# Editing a minibinder against a bacterial PilT domain protein

The target is a bacterial PilT domain protein: MRYLLDTHALLWWLNDHPDLSSAARELIIDEKNDIYVSAASAWEIATKHKKGKLPTAISVLPNFSEVVQENGFADLPITSAHMVRSVLLPGIHQDPFDRILAAQAIIEDMALISIDEKMAPLGVITRW

The starting minibinder is: MLDRLKGQGRVMIRNLQDEFERKVPSEKYRKEQDKLIDAFKEELDEAVEKEEVDKIYDLFKRLKEEVKNVPTEEELENQ

Modelled complex:
């Protein structure tokens, strides 16, 4: 199965955080699953860190691609199709990072690993 | 599973190294910090090689505690 991590799921995995559900952890650790990490998550982490909102993200930012590869994950680049779809999704009050992730998951036929109930109304399949 | 746990452990070791640099900016204590970092890296690599999953999770618990308990340079000078 192909899964896209939302940004919180990524950070919770990297830090072995207890808020990552046991079901999500089992999906991520199973090497039969192809786990993807979006460039949108890199942008979200960098943006929030610059604003002082993610003090524990410092070890990830300088070497983001390396961190993705070390964990056996694949980088998912953002295309113009992803960006256009993110604007066209239903709803008008979603975080732009979340909209990009939802659009990528839909276009690339991936389920999104996310606790956020607001993702499913965008038309993406979620797992938690 | 072991490859993903190894990657997870590598990030957690980097978190500790970064916390040392953030809280203790001078070079005075760096040799001791590097010894500890190297010991954690070796322990992770050995546990992964021997497929000792329980030891990997024990190491994660210890790494999280080490990050929480990194003293500031001021605290080290007052010991």
């Amino acid at each position: 199965m192909r899964y896209l991590l939302d940004t919180h799921a990524l950070l919770w995995w990297l830090n072995d955080h207890p808020d990552l559900s046991s079901a999500a952890r089992e999906l991520i650790i199973d090497e039969k699953n192809d786990i993807y990490v979006s460039a949108a998550s890199a942008w979200e982490i960098a943006t929030k860190h610059k604003k002082g909102k993610l003090p524990t993200a410092i070890s990830v930012l300088p070497n983001f691609s390396e961190v993705v590869q070390e964990n056996g994950f694949a980088d998912l680049p953002i295309t113009s199709a992803h960006m256009v779809r993110s604007v066209l999704l239903p709803g008008i009050h979603q975080d732009p990072f979340d909209r990009i992730l939802a659009a990528q998951a839909i276009i690339e036929d991936m389920a999104l690993i996310s606790i956020d109930e607001k993702m499913a109304p965008l038309g993406v399949i979620t797992r938690w | 599973m072991l490859d993903r746990l190894k990657g997870q452990g590598r990030v957690m070791i980097r978190n500790l190294q970064d916390e040392f640099e953030r809280k203790v900016p001078s070079e005075k204590y760096r040799k001791e910090q590097d010894k500890l970092i190297d010991a954690f890296k070796e322990e992770l690599d050995e546990a992964v090689e021997k497929e000792e999953v329980d030891k990997i999770y024990d190491l994660f618990k210890r790494l999280k505690e080490e990050v929480k308990n990194v003293p500031t340079e001021e605290e080290l000078e007052n010991q």

All structures and binding outcomes here are computed predictions, not measurements.

## Met12→Tyr and Lys64→His

Problem: Where does a binder carrying Met12→Tyr and Lys64→His stand against the starting design in predicted binding?

Solution: Far behind. In the starting binder, Met12 rests against the target's Asp16, while Lys64 forms a salt bridge with that aspartate and hydrogen-bonds to its backbone. The mutant has no reliable placement. Mostly neutral histidine may be a poor stand-in for lysine, but either edit could be responsible.

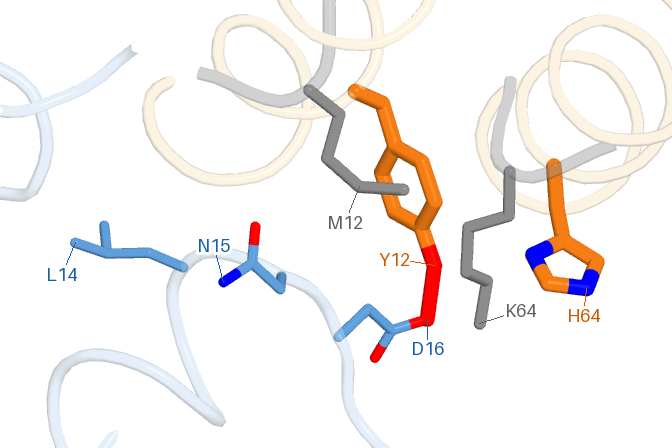
Met12→Tyr and Lys64→His, with old side chains in gray, new ones in orange, and target Leu14, Asn15 and Asp16 in blue. The close-ups each come from a single predicted structure, whose polar contacts are dashed; the discussion ignores those that don't recur across predictions.

## Arg14→Tyr and Phe60→Met

Problem: What is the expected binding outcome of Arg14→Tyr with Phe60→Met?

Solution: Probably unchanged binding, so the starting design stays. Binder Tyr14 replaces a salt bridge to target Glu70 with a hydrogen bond and adds packing against target Val67, perhaps an even trade. Binder Met60 only grazes target Asp16, where phenylalanine packs.

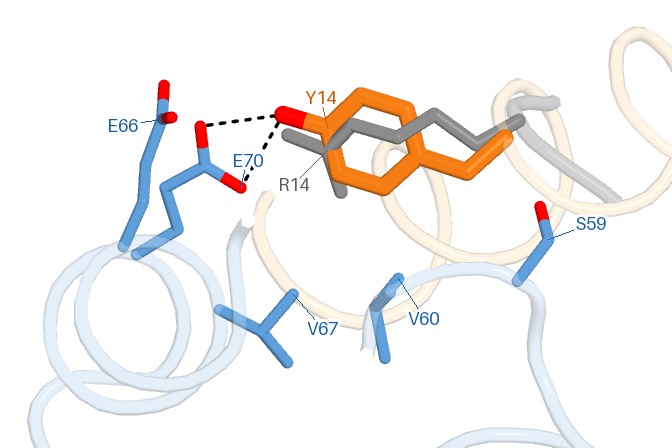
Arg14→Tyr with target Glu66, Val67 and Glu70.

## Asp3→Lys, Gln33→Tyr and Lys64→Arg

Problem: Would Asp3→Lys, Gln33→Tyr and Lys64→Arg give a better predicted binder?

Solution: No, a roughly equivalent one, which is not kept. Binder Lys3 removes a negative charge beside target Glu31, makes a backbone hydrogen bond to it and meets target Gly72. Binder Arg64, however, loses lysine's bonds to target Asp16, so gain and loss may cancel. Binder position 33 makes no lasting contact either way.

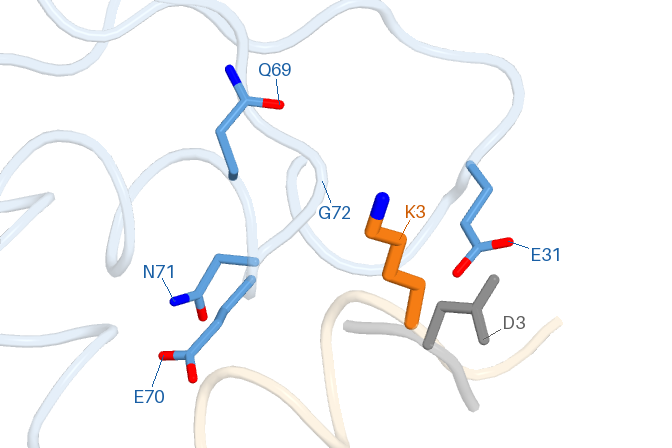
Asp3→Lys with target Glu31, Glu70 and Gly72.

## Met1→Arg and Arg4→Ile

Problem: Where does the mutant with Met1→Arg and Arg4→Ile stand in predicted binding?

Solution: Far behind the starting design, with no dependable bound structure. Arg4, in the binder's first helix, lies against target Trp13, Ile29 and Glu31 and hydrogen-bonds to the target backbone at Ile28, Asp30, Asn33 and Gly72. An isoleucine side chain cannot donate those bonds. That is a likely cause, though binder Met1's packing against target Ile29 may also matter.

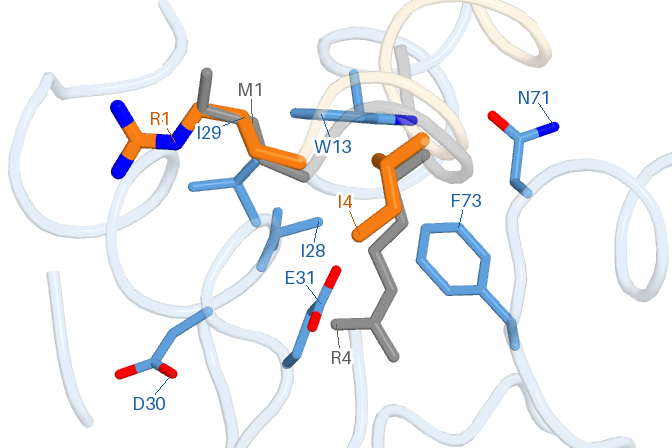
Arg4→Ile and Met1→Arg with target Trp13, Ile28, Ile29 and Glu31.

## Asp3→Tyr, Met12→His and Tyr57→Arg

Problem: What is the expected effect of Asp3→Tyr, Met12→His and Tyr57→Arg?

Solution: Probably diminished binding. Binder Tyr3 settles against target Glu31, binder position 12 shifts from target Asp16 to Asn15, and binder position 57 still only skims the surface. Meanwhile, the binder's Met1 and Arg4 lose their packing against target Ile29, suggesting a loosened N-terminus.

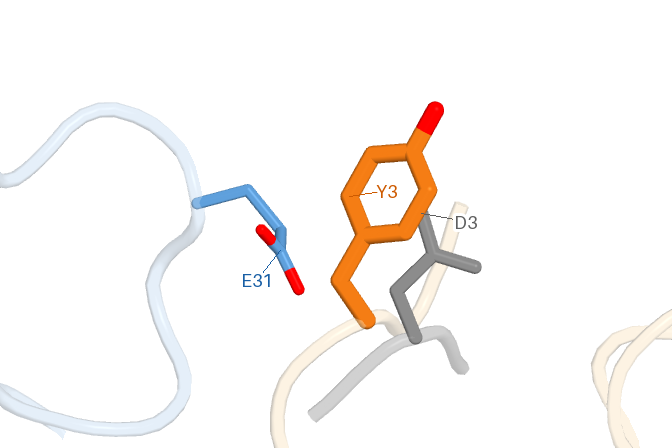
Asp3→Tyr with target Glu31.

## Met1→Asn, Gln8→Arg and Lys64→Leu

Problem: Would ordering Met1→Asn, Gln8→Arg and Lys64→Leu be expected to give a better binder?

Solution: No, a far worse one is predicted, and it cannot be placed with confidence. Binder Gln8 normally fits against target Trp13 and Asp16 and hydrogen-bonds to the tryptophan's backbone. Arginine may be too long for that spot, but the other edits also remove side chains that contact target Ile29 and Asp16.

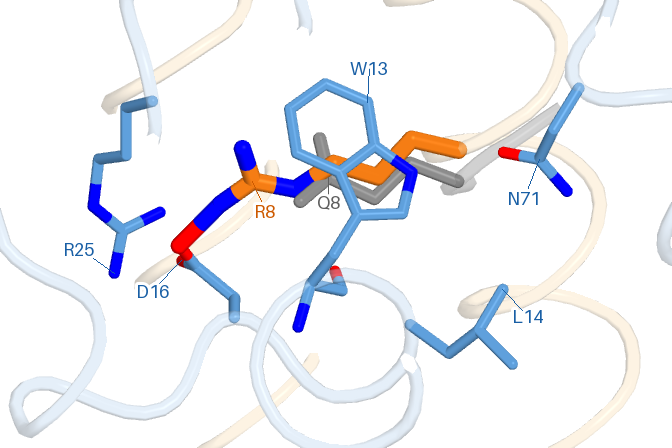
Gln8→Arg with target Trp13, Asp16 and Asn71.

## Arg4→His and Phe60→Arg

Problem: Where do Arg4→His and Phe60→Arg put predicted binding relative to the starting design?

Solution: Far behind, with the bound arrangement uncertain. Histidine is probably too short to reproduce binder Arg4's hydrogen bonds to the target backbone. Removing the binder's Phe60 ring from target Asp16 is a change whose effect cannot be separated here.

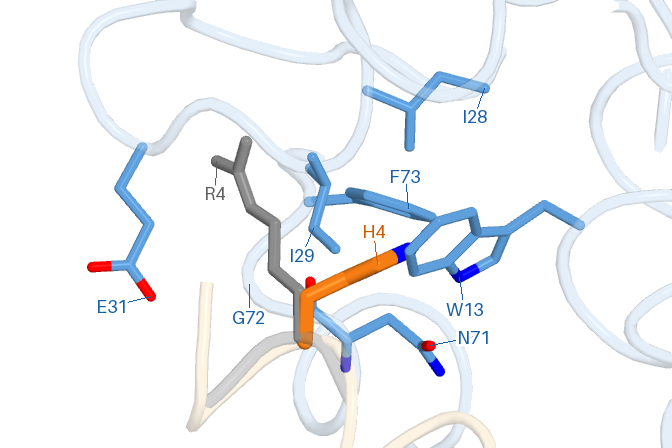
Arg4→His, overlaid on the earlier design's pose, with target Trp13, Ile28 and Gly72.

## Asp3→Lys, Asn15→Ser and Val67→Thr

Problem: What binding outcome is expected from Asp3→Lys, Asn15→Ser and Val67→Thr?

Solution: Probably improved binding, and this mutant becomes the best design so far. Binder Lys3 again relieves the like-charge pairing with target Glu31, this time with binder Lys64 intact. The smaller Ser15 lets go of target Asn15 but keeps a hydrogen bond to target Ser59, which now also bonds to binder Asp18. Binder Thr67 has no stable contact. Charge relief and a better fit around target Ser59 could both contribute.

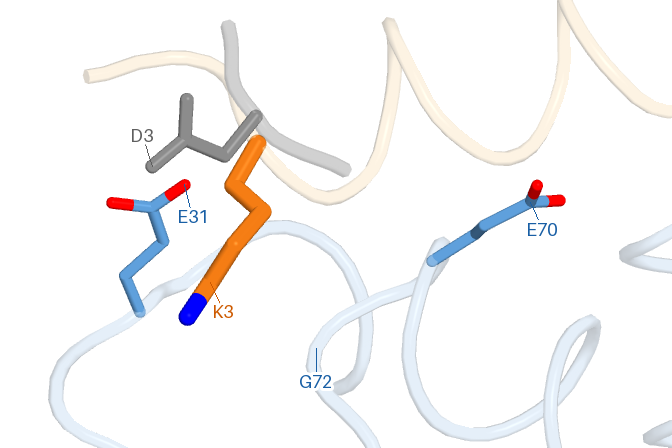
Asp3→Lys with target Glu31, Glu70 and Gly72.

## Arg4→Asn and Gly7→Gln

Problem: Would adding Arg4→Asn and Gly7→Gln give a better predicted binder?

Solution: No, a far worse one with no trustworthy placement. In the best design so far, binder Arg4 also reaches target Ile35 and Phe73, probably beyond asparagine's span. Binder Gly7 lies close to target Glu70 and Asn71, where glutamine may lack room.

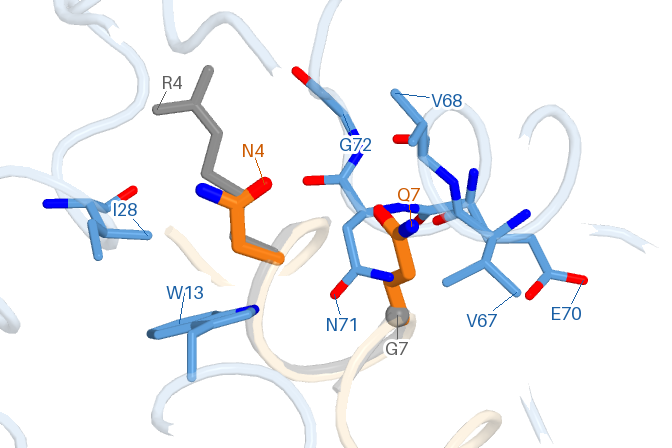
Arg4→Asn and Gly7→Gln, overlaid on the earlier design's pose, with target Trp13, Glu70 and Asn71.

## Leu2→Phe, Gly7→Ser and Val11→Glu

Problem: Where does the mutant with Leu2→Phe, Gly7→Ser and Val11→Glu stand in modelled binding?

Solution: Far behind the best design so far, and no convincing complex emerges. Binder Val11 sits against target Leu14, a hydrophobic contact where a charged glutamate is probably costly. Serine may also crowd the space at binder position 7. Binder Leu2 bonds to target Glu31 through its backbone, making it a less obvious suspect.

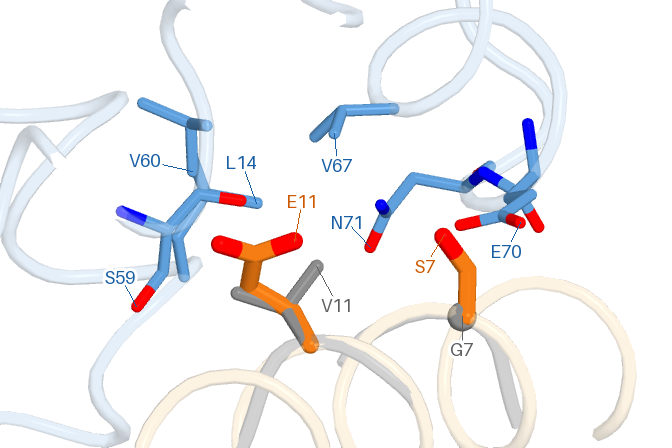
Val11→Glu and Gly7→Ser, overlaid on the earlier design's pose, with target Leu14, Val67 and Asn71.

## Arg4→Trp, Asp18→Gln and Tyr57→Ile

Problem: What is the expected outcome of Arg4→Trp, Asp18→Gln and Tyr57→Ile?

Solution: Probably greatly diminished binding, with no well-defined position on the target. Tryptophan offers bulk but lacks arginine's spread of hydrogen-bond donors, which may explain the drop. Binder Asp18's bond to target Ser59 is also at stake, whereas binder Tyr57 has little contact to lose.

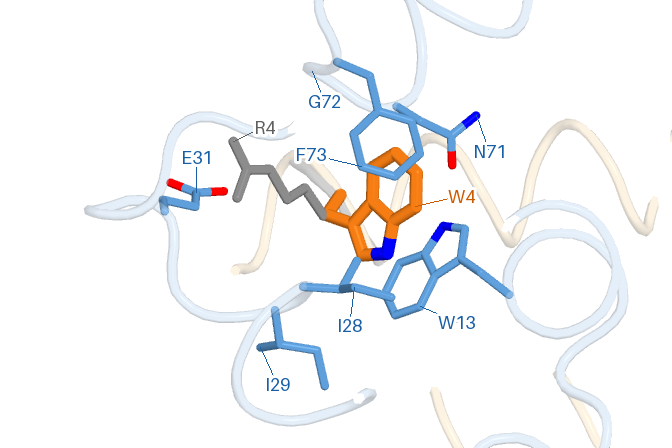
Arg4→Trp, overlaid on the earlier design's pose, with target Trp13, Ile29 and Phe73.

## Tyr57→Arg and Phe60→Ala

Problem: Would ordering Tyr57→Arg with Phe60→Ala be expected to give a better binder?

Solution: Yes, a better one is predicted, and both third-helix edits carry forward. Binder Ala60 still meets target Asp16, Arg57 only brushes target Ile29, and binder Met12 gains packing against target Asn15. Shedding large rings may let the helix settle, but these contacts do not clearly explain the gain.

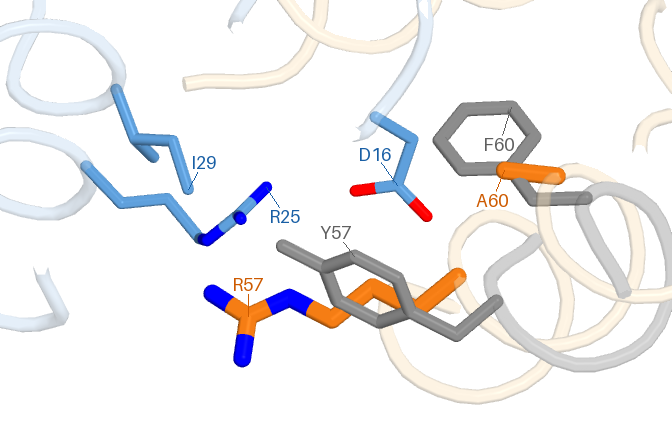
Tyr57→Arg and Phe60→Ala with target Asp16, Arg25 and Ile29.

## Glu42→Lys and Lys64→Tyr

Problem: Where do Glu42→Lys and Lys64→Tyr put predicted binding relative to the best design so far?

Solution: Ahead, and both are kept. Binder Tyr64 gives up lysine's bonds to target Asp16 and lies against Asn15, His17 and Pro18 of the same loop. Aromatic rings often pack well against proline, so this is a plausible source of the gain. Binder Lys42 makes no persistent contact, though its charge reversal could act indirectly.

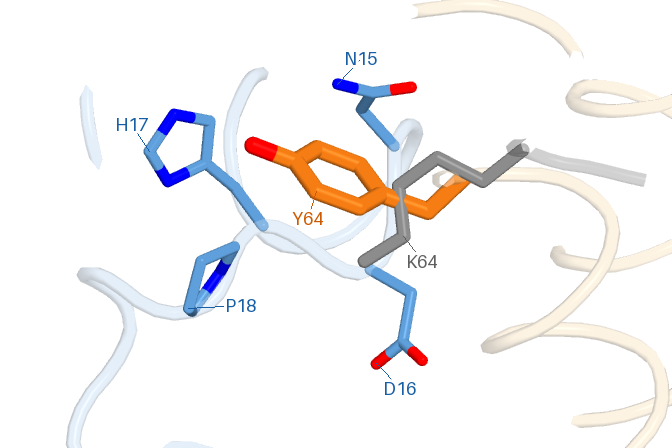
Lys64→Tyr with target Asn15, Asp16, His17 and Pro18.

## Gln8→Asp and Arg14→Val

Problem: What is the expected binding outcome of Gln8→Asp with Arg14→Val?

Solution: Probably much weaker binding, and the mutant's placement is unreliable. Aspartate is shorter than binder Gln8, so it may miss the backbone of target Trp13 while bringing negative charge toward target Asp16. Valine also cannot keep binder Arg14's salt bridge to target Glu70.

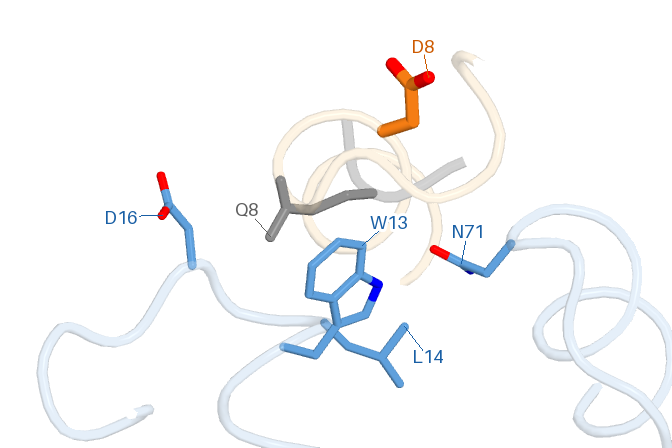
Gln8→Asp with target Trp13, Asp16 and Asn71.

## Ser15→Asn and Ala60→Phe

Problem: Would Ser15→Asn with Ala60→Phe give a better predicted binder?

Solution: No, a worse one. Restoring these starting residues recovers a hydrogen bond to target Asn15, but binder Met1 loses target Ile29 and Glu31, and binder Gln8 comes away from target Asp16. The larger side chains may shift how the whole binder sits.

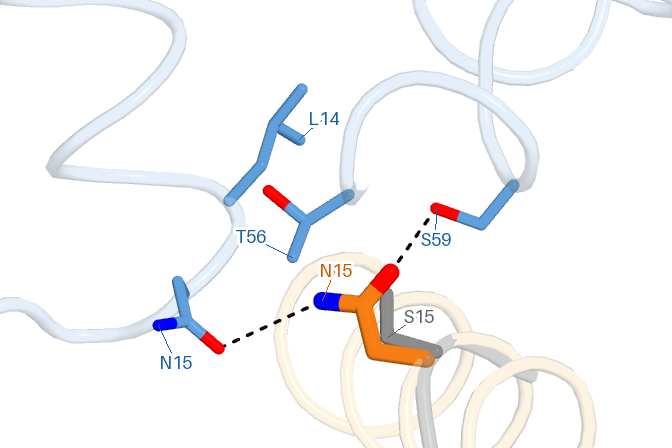
Ser15→Asn with target Leu14, Asn15 and Ser59.

## Lys3→Tyr, Ser15→Leu and Tyr64→Met

Problem: Where does the mutant with Lys3→Tyr, Ser15→Leu and Tyr64→Met stand in predicted binding?

Solution: Far behind the best design so far. Binder Tyr3 keeps lysine's contacts and adds a hydrogen bond to the backbone of target Gln69. However, binder Leu15 loses the bond to target Ser59, and Met64 only skims the target loop that tyrosine covers. These losses probably outweigh the addition.

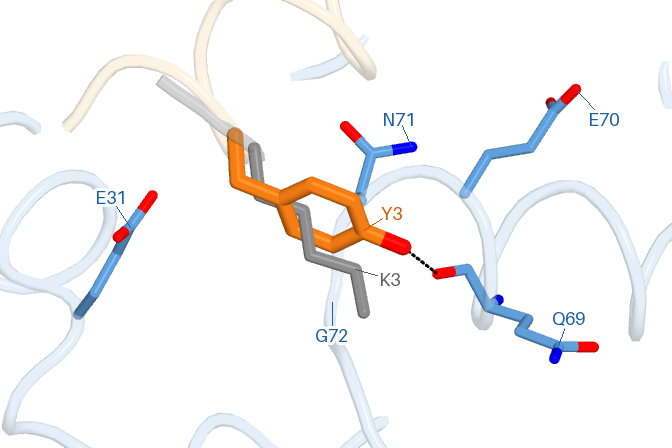
Lys3→Tyr with target Glu31, Gln69 and Gly72.

## Lys3→Arg and Tyr64→Leu

Problem: What outcome is expected from Lys3→Arg with Tyr64→Leu?

Solution: Probably diminished binding. Binder Arg3 preserves lysine's charge and contacts, while Leu64 loses the packing against target His17 and Pro18. The missing ring is the likelier cause, although binder Arg4 also loses contact with target Ile29 and Glu31.

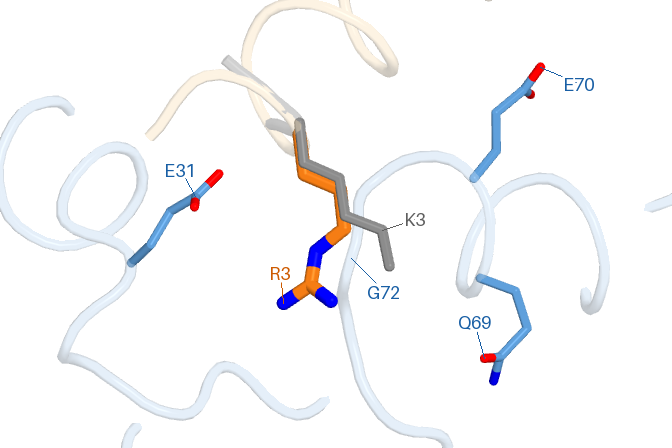
Lys3→Arg with target Glu31, Glu70 and Gly72.

## Lys3→Asp and Tyr64→Lys

Problem: Would ordering Lys3→Asp with Tyr64→Lys be expected to give a better binder?

Solution: No, a far worse one is predicted. Binder Asp3 again puts negative charge beside target Glu31, and binder Met1 slips off target Ile29. Binder Lys64 regains its bonds to target Asp16, but these apparently cannot offset the repulsion and the lost packing.

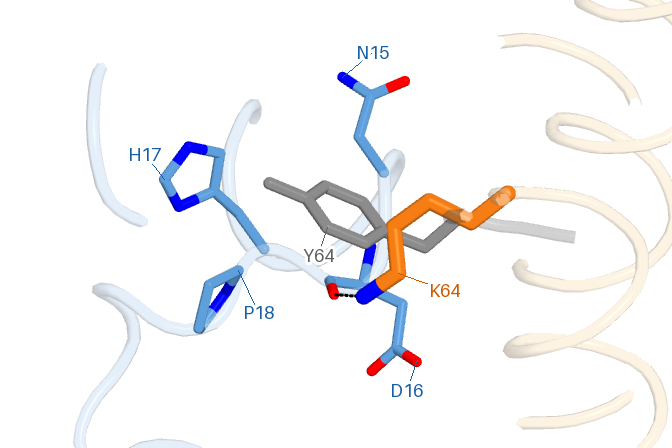
Tyr64→Lys with target Asn15, Asp16, His17 and Pro18.

## The resulting design

The overall best design carries Asp3→Lys, Asn15→Ser, Glu42→Lys, Tyr57→Arg, Phe60→Ala, Lys64→Tyr and Val67→Thr. It is predicted to bind far better than the start, with a confidently modelled interface.

Its sequence is: MLKRLKGQGRVMIRSLQDEFERKVPSEKYRKEQDKLIDAFKKELDEAVEKEEVDKIRDLAKRLYEETKNVPTEEELENQ

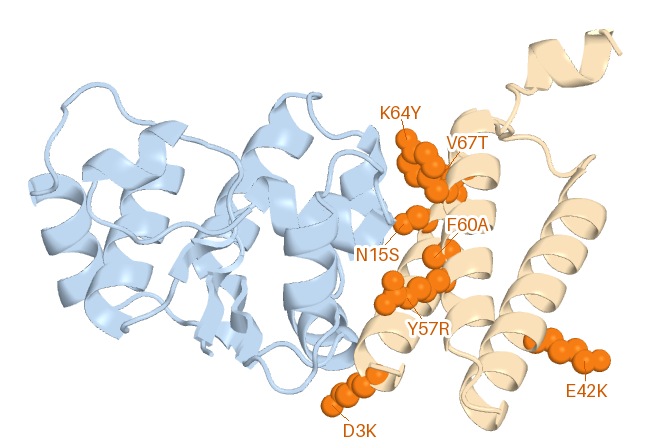
The final complex, with the target in pale blue, the binder in pale orange and side chains that differ from the start as orange spheres.

## What this target wants from a binder

The predictions favor a first helix anchored by Arg4, which hydrogen-bonds to the target backbone while packing among hydrophobic residues, and Gln8, which bonds to the backbone of target Trp13. Every mutant replacing either fares far worse, although each also carries other edits. Hydrophobic binder residues support them: Met1 and Leu5 against target Ile29, Val11 against target Leu14, and Met12 against target Asn15 and Asp16.

Around this core, the favored binder has lysine at position 3 near target Glu31, and a small polar serine at 15 that joins Asp18 in bonding to target Ser59. Binder Arg14 pairs with target Glu70, though tyrosine appears tolerated. On the third helix, the predictions favor tyrosine at 64 against the target's Asn15–Pro18 loop, and a small alanine at 60 together with Arg57, which forms a salt bridge to target Glu26 in the final model.

The predictions argue against replacing binder Arg4 or Gln8, placing acidic side chains beside target Glu31 or Leu14, and giving up the ring at binder position 64. They also suggest caution in enlarging binder Gly7 or Ser15. Each of these preferences is inferred from edits made in combination.